The target is a cupin domain-containing protein from a Gemmatimonadota bacterium: MDHPISTPQHLAKLVDYQDGSVVSRVLFRGPGGTITLFAFAEGQGLSEHTNPNDAVVQILDGEVSIRIAETIHHVEEGGVLHLPPSVPHALLEGAPFKMLLTLLKVPPRED

The starting binder is a nanobody: QVQLQESGGGLVQAGGSLRLSCTVSGRSIDDLVIGWFRQAAGKGREFVAAMNVELGFPYHTDSVKGRFTISKDSAKNTMYLQMNSLKPEDTAVYYCAHGDPSANWGRASSYYNWGQGTQVTVSS

Computed backbone of the complex, before any changes:
């Protein structure tokens, strides 16, 4: 596919689960941010990390528990959750899920 | 042309720590997925950890979670693997590699360029 979102698409169908793996597919990249699609197989997650930018997670298939600081949020299919900048967060292991991640970049600072 | 150079391997006693470095030339790590793999004598190459560097998303195989941490220094264009609580079964040649952000992060076939490897030996 030359450009995955140049025509209307069914978002969850653009990525497939692969056993024992995390698979990603970049749908759009530009100076203001990225839109990346993920498929997490059963038992897969992301350990705790931070990002200086805002991120928005939308769950397209399955469900996931996301820890933000000390709070665990259970996000079902169709759910959306904001990941605040510089706050530690993790995607907890469990059942398979697909998510859309939108990263919103802060413009470069001028000297 | 992208080149990757590992360093920081060596001999360490069980329970000890090492930090591996992977310095990348020819391209910013911020555009890459960087992975660490290892190969013990007589065994196949095993996934250890990876990071989508732009997103800051770290992914670790189960056997190293809580002991190994992948991190970055974008100013030095370098990735690190901090290895704590080392065990004899961690003995291997460790390789770093880079792949496309559209990738299967745990599979070696998703990575295009590989370093030459650095030996880590953990004695009992």

Both chains are numbered sequentially, with no antibody scheme. The site combines a strand running from target Val22 to Val26, a hydrophobic patch around Phe38, Met99, Leu101 and Leu103, and polar neighbours including Arg29 and Lys105. The nanobody's CDR3 loop lies along the strand, while CDR2 covers the patch. Every structure and binding outcome here comes from prediction, not measurement.

## Charges in CDR2

What happens when CDR2 takes G56K and Y59D? Predicted affinity is far lower, and no reliable pose emerges. Binder Gly56 only grazes the target, but Tyr59 rests against target Val22 and hydrogen-bonds to Gln44. A short, charged aspartate probably cannot do both, though the lysine may share the blame.

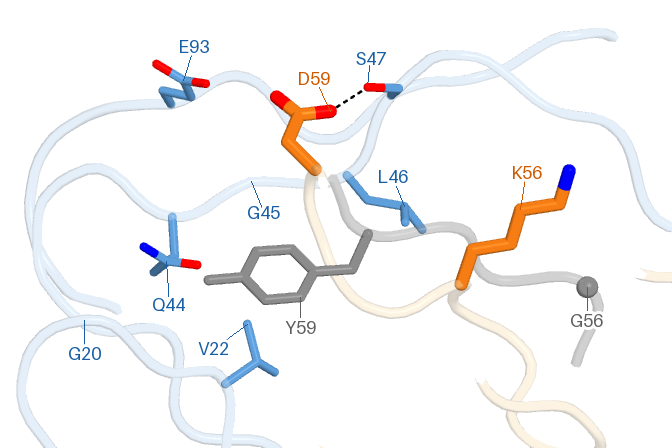
Y59D and G56K near target Val22, Gln44 and Ser47, with old side chains gray, new ones orange and target residues blue. Here and below, any dashes link polar atoms that lie close in one sampled model; the discussion ignores those that don't recur across predictions.

## Arginine and histidine

How does CDR2 respond to L55R with Y59H? The modelled interface deteriorates sharply, leaving the binder's placement uncertain. Binder Leu55 normally nestles against target Phe38, Leu101 and Leu103, a greasy setting where a charge is likely to be costly. Histidine may also be an inadequate substitute for Tyr59.

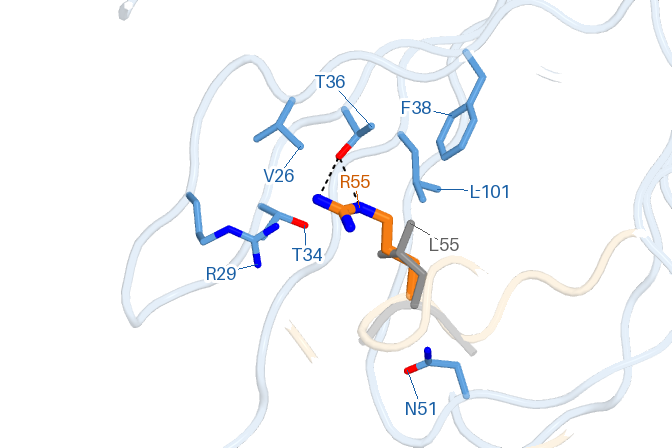
L55R beside target Phe38, Asn51 and Leu101.

## Polar groups in CDR3

Can CDR3 accept S102G and N104L? The variant scores below the working design and has no dependable pose. Binder Ser102 hydrogen-bonds to the backbone of target Val26, and Asn104 to target Gln18 and Ser21. Neither new residue has a side chain able to form these bonds.

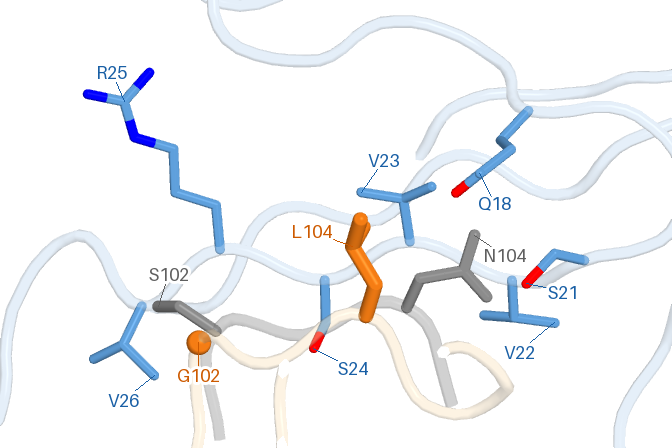
N104L and S102G along target Gln18, Ser21 and Val26.

## Further along CDR3

What do G106S and A108P do? Together they are predicted to boost binding, and both enter the working design. Neither original residue has a lasting target contact. Binder Ser106 now brushes target Gly20 and Ser21, while Pro108 stays clear. The contacts explain little, although both replacements could stiffen the loop.

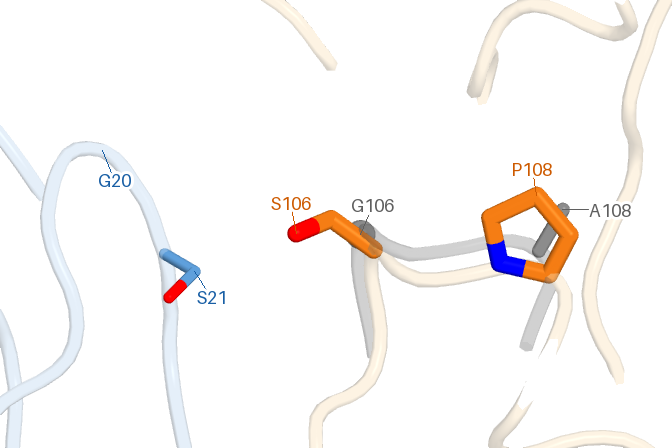
G106S and A108P with target Gly20 and Ser21.

## Two glutamates

How does CDR3 fare with N104E and Y112E? Predicted affinity is higher, so both are carried forward. Binder Glu104 lies against target Gln18, Ser21 and Val23 without the asparagine's hydrogen bonds, and position 112 remains out of contact. Binder Ser106 gains a hydrogen bond to target Ser21, while binder Pro101 loses its packing on Val26. This mixed exchange does not reveal which replacement helps.

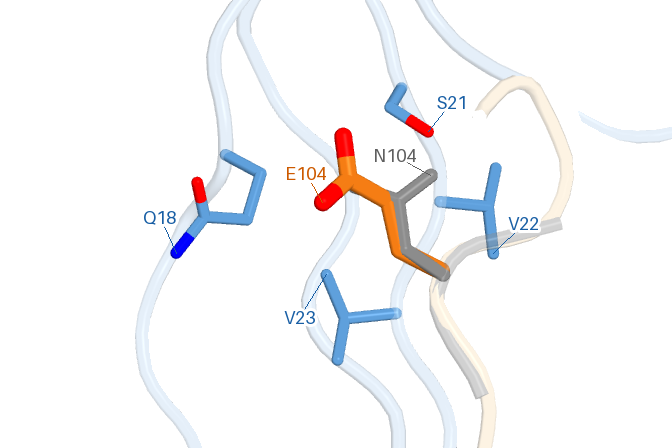
N104E beside target Gln18, Ser21 and Val23.

## Proline at 103

What follows from A103P alone in CDR3? It is predicted to diminish binding greatly, and the model settles on no clear pose. Binder Ala103 pairs backbone to backbone with target Ser24. Proline lacks an amide hydrogen and restricts backbone shape, so it probably disrupts that pairing.

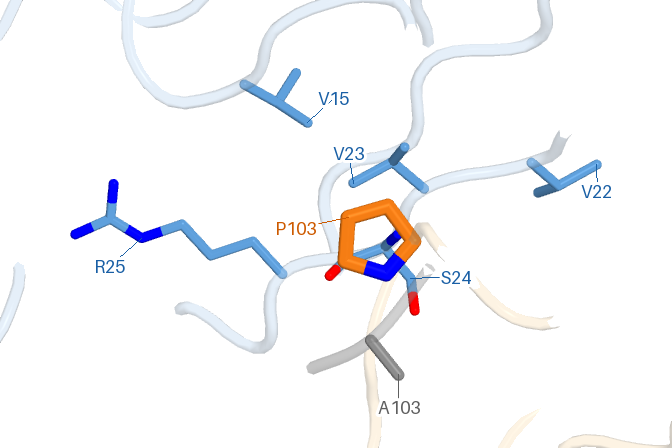
A103P overlaid on the earlier design's pose, near target Val23, Ser24 and Arg25.

## Smaller side chains

What if CDR3 is trimmed by A103G and W105S? The variant scores far below the working design, without a trustworthy pose. Binder Trp105 pairs with the backbone of target Val22, hydrogen-bonds to Ser24 and packs against both residues and Phe38. Serine cannot cover that surface, and glycine at 103 may loosen the neighbouring backbone pairing.

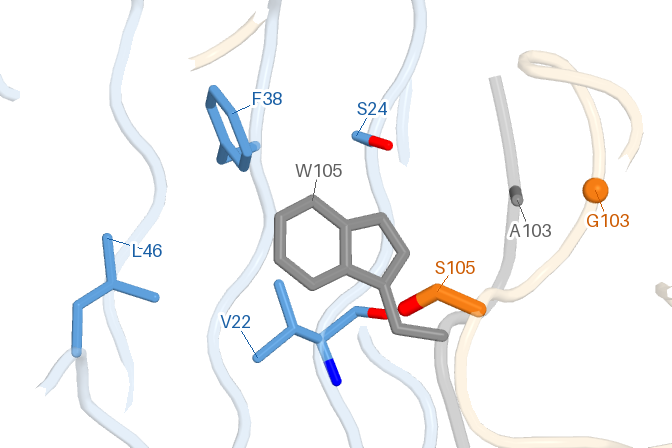
W105S and A103G overlaid on the earlier design's pose, with target Val22, Ser24 and Phe38.

## Larger side chains

How do D31Y in CDR1 and S102M in CDR3 compare? Predicted affinity is much lower, and the pose is unresolved. Tyrosine gives up the salt bridge from binder Asp31 to target Arg29, and methionine removes the hydroxyl that binds the target Val26 backbone. Either loss could matter.

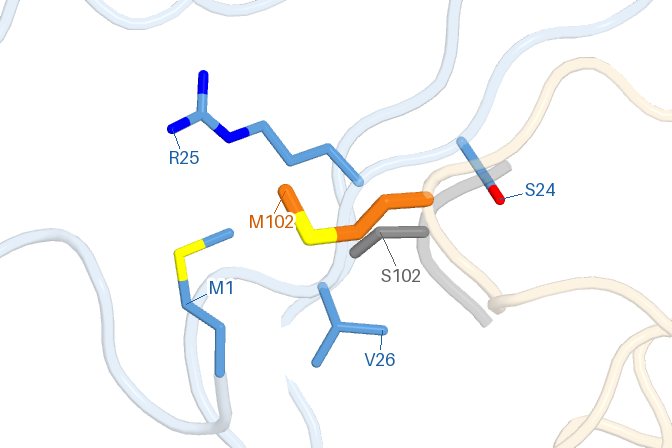
S102M near target Ser24, Arg25 and Val26.

## Branched side chains

What comes of E54T in CDR2 with P101I in CDR3? The modelled interface deteriorates severely, with no convincing placement. Binder Glu54 forms salt bridges with target Arg29 and Lys105, which neutral threonine cannot keep. Replacing binder Pro101 may also shift the backbone that hydrogen-bonds to target Ser24.

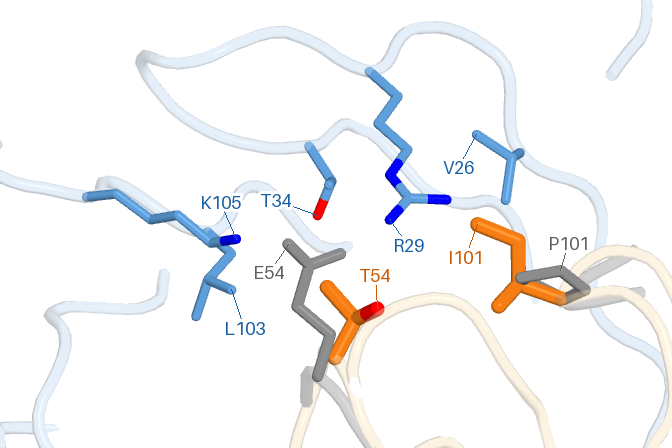
E54T and P101I with target Val26, Arg29 and Lys105.

## Positions 58 and 102

Does the binder accommodate P58F in CDR2 and S102D in CDR3? The pair is predicted to diminish binding heavily and yields no firm pose. Binder Pro58 pairs with the backbone of target Ser47 and leans on His49, an arrangement its rigid ring may support. Aspartate at 102, unlike serine, cannot normally donate a side-chain hydrogen bond to the target backbone.

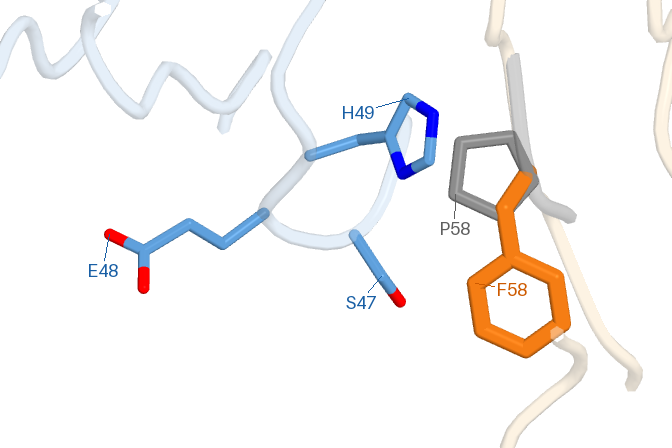
P58F beside target Ser47, Glu48 and His49.

## An added methyl

What is the effect of G99A at the base of CDR3? It scores above the working design and is kept. Neither glycine nor alanine makes steady contact here, yet binder Ala103 gains a further hydrogen bond from its backbone to target Ser24. The benefit appears indirect, perhaps through a more constrained loop.

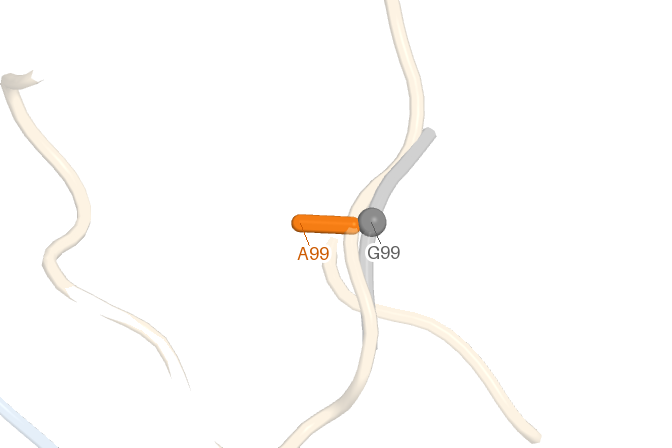
G99A, with no target residue close enough to be drawn.

## Two ring replacements

Where do F57W in CDR2 and E104P in CDR3 lead? Predicted affinity is far lower. Binder Trp57 reaches target Leu91 but loses the phenylalanine's contact with Phe38, and Pro104 no longer touches target Ser21. Binder Ser106 gains a bond to target Gly20, but binder Glu54, Leu55 and Ser102 lose contacts with target Asn51, Leu103 and Val26, respectively. These scattered losses suggest that the rings disturb the seating of both loops.

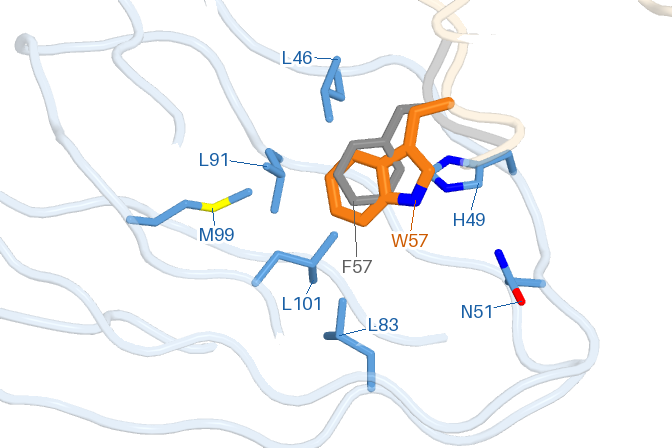
F57W among target Leu46, His49, Leu91 and Met99.

## Positions 32 and 104

What about L32F in CDR1 with E104N, which restores the original CDR3 residue? The modelled interface improves, and both join the working design. Binder Asn104 hydrogen-bonds to target Ser21 and packs against Gln18 and Val23, while binder Ala103 loses its extra bond to Ser24. Position 32 has no stable contact before or after. Since both Glu104 and Asn104 arrive with partners in improved variants, neither is shown to be superior.

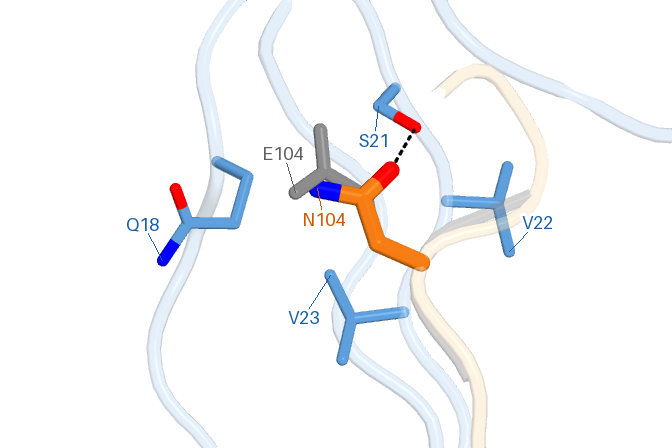
E104N beside target Gln18, Ser21 and Val23.

## A charge reversal

How does the binder handle D30T in CDR1 and E54R in CDR2? The variant scores far below the working design. Binder Arg54 puts a positive charge beside target Arg29 and Lys105, so repulsion likely replaces the salt bridges. Binder Thr30 loses Asp30's backbone bond to Arg29, and Asp31's salt bridge to that residue disappears too. A new bond from binder Asn104 to target Gln18 evidently does not compensate.

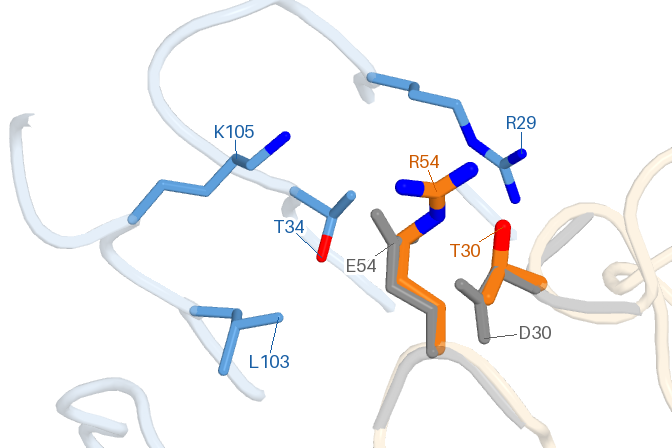
E54R and D30T near target Arg29 and Lys105.

## Isoleucine at 102

What does S102I do by itself in CDR3? It is predicted to diminish binding sharply. Binder Ile102 packs against target Arg25 but loses the serine's bond to Val26. Binder Pro101 and Asn104 gain bonds to target Val26 and Gln18, yet binder Asp30 and Asp31 release Arg29, and Tyr59 leaves Ser21. This isolated replacement suggests that a small hydrogen-bond donor suits the position, consistent with the glycine, methionine and aspartate variants.

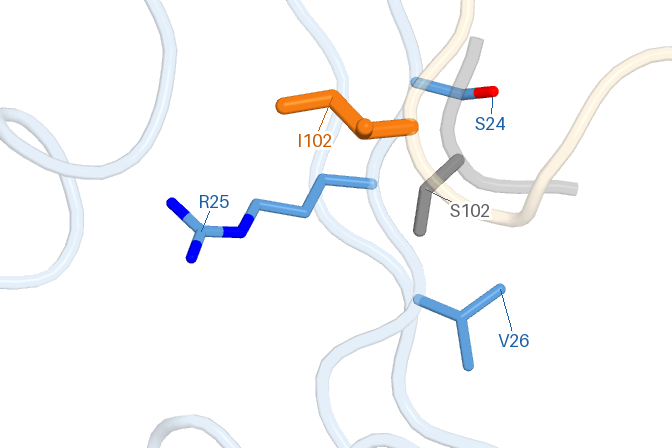
S102I beside target Ser24, Arg25 and Val26.

## Neighbours in CDR2

Is there room for G56L and F57Y? Predicted affinity is lower. Binder Leu56 packs against target Asn51, which glycine only skims. Binder Tyr57 keeps most of the phenylalanine's contacts but loses target Met99. The hydroxyl may suit this hydrophobic pocket poorly, or the leucine may strain the turn.

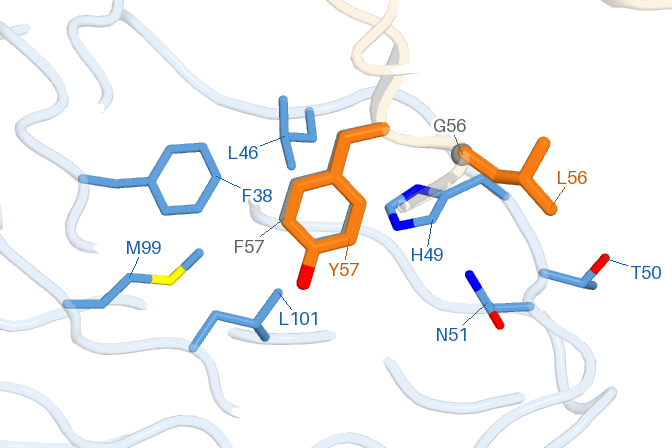
F57Y and G56L with target Phe38, Asn51 and Met99.

## Acids for aromatics

What results from Y59E in CDR2 and W105E in CDR3? The modelled interface deteriorates drastically, and no credible pose remains. Binder Tyr59 and Trp105 both cover target Val22. Tyr59 also hydrogen-bonds to target Gly20 and Gln44, while Trp105 reaches Phe38. Glutamates probably forfeit this aromatic packing and bring charge against nonpolar surface.

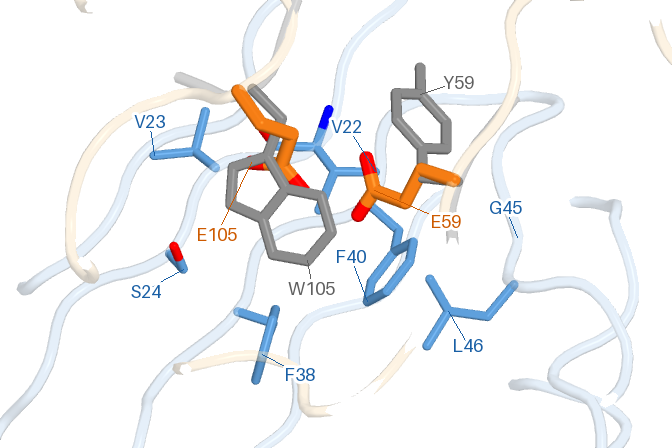
Y59E and W105E overlaid on the earlier design's pose, near target Val22, Ser24 and Phe38.

## The resulting design

The best design carries L32F, G99A, G106S, A108P and Y112E. It scores far above the starting nanobody and has a confidently modelled interface.

Its sequence is: QVQLQESGGGLVQAGGSLRLSCTVSGRSIDDFVIGWFRQAAGKGREFVAAMNVELGFPYHTDSVKGRFTISKDSAKNTMYLQMNSLKPEDTAVYYCAHADPSANWSRPSSYENWGQGTQVTVSS

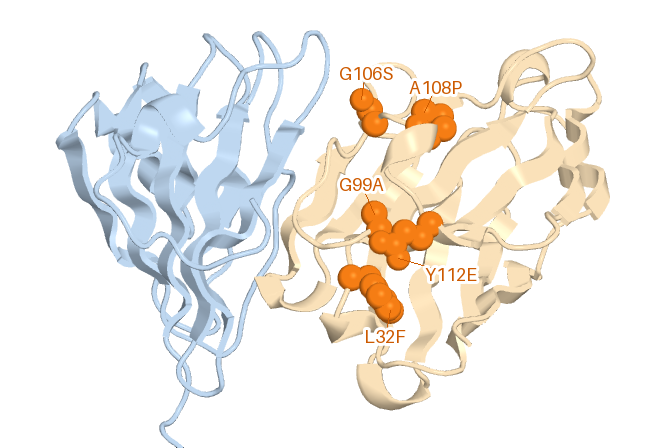
The final complex, with the target pale blue, the binder pale orange and side chains that differ from the start shown as orange spheres.

The predictions favor a CDR3 that pairs with the target's Val22 to Val26 strand, using a small hydrogen-bond donor at binder position 102, alanine at 103, a polar residue at 104 and tryptophan at 105. In CDR2 they favor Leu55 and Phe57 on the hydrophobic patch, with Gly56, Pro58 and the aromatic Tyr59 retained. Acidic binder residues at 31 and 54 complement target Arg29 and Lys105.

The clearest things to avoid are proline at binder position 103 and a bulky hydrophobic residue at 102, each tested alone. Paired replacements also argue, less directly, against charges on the hydrophobic patch, larger rings at 57 and a positive charge at 54. The predicted gains that remain in the sequence lie at positions with little or no initial target contact, which favors preserving the contact residues and refining the loops around them.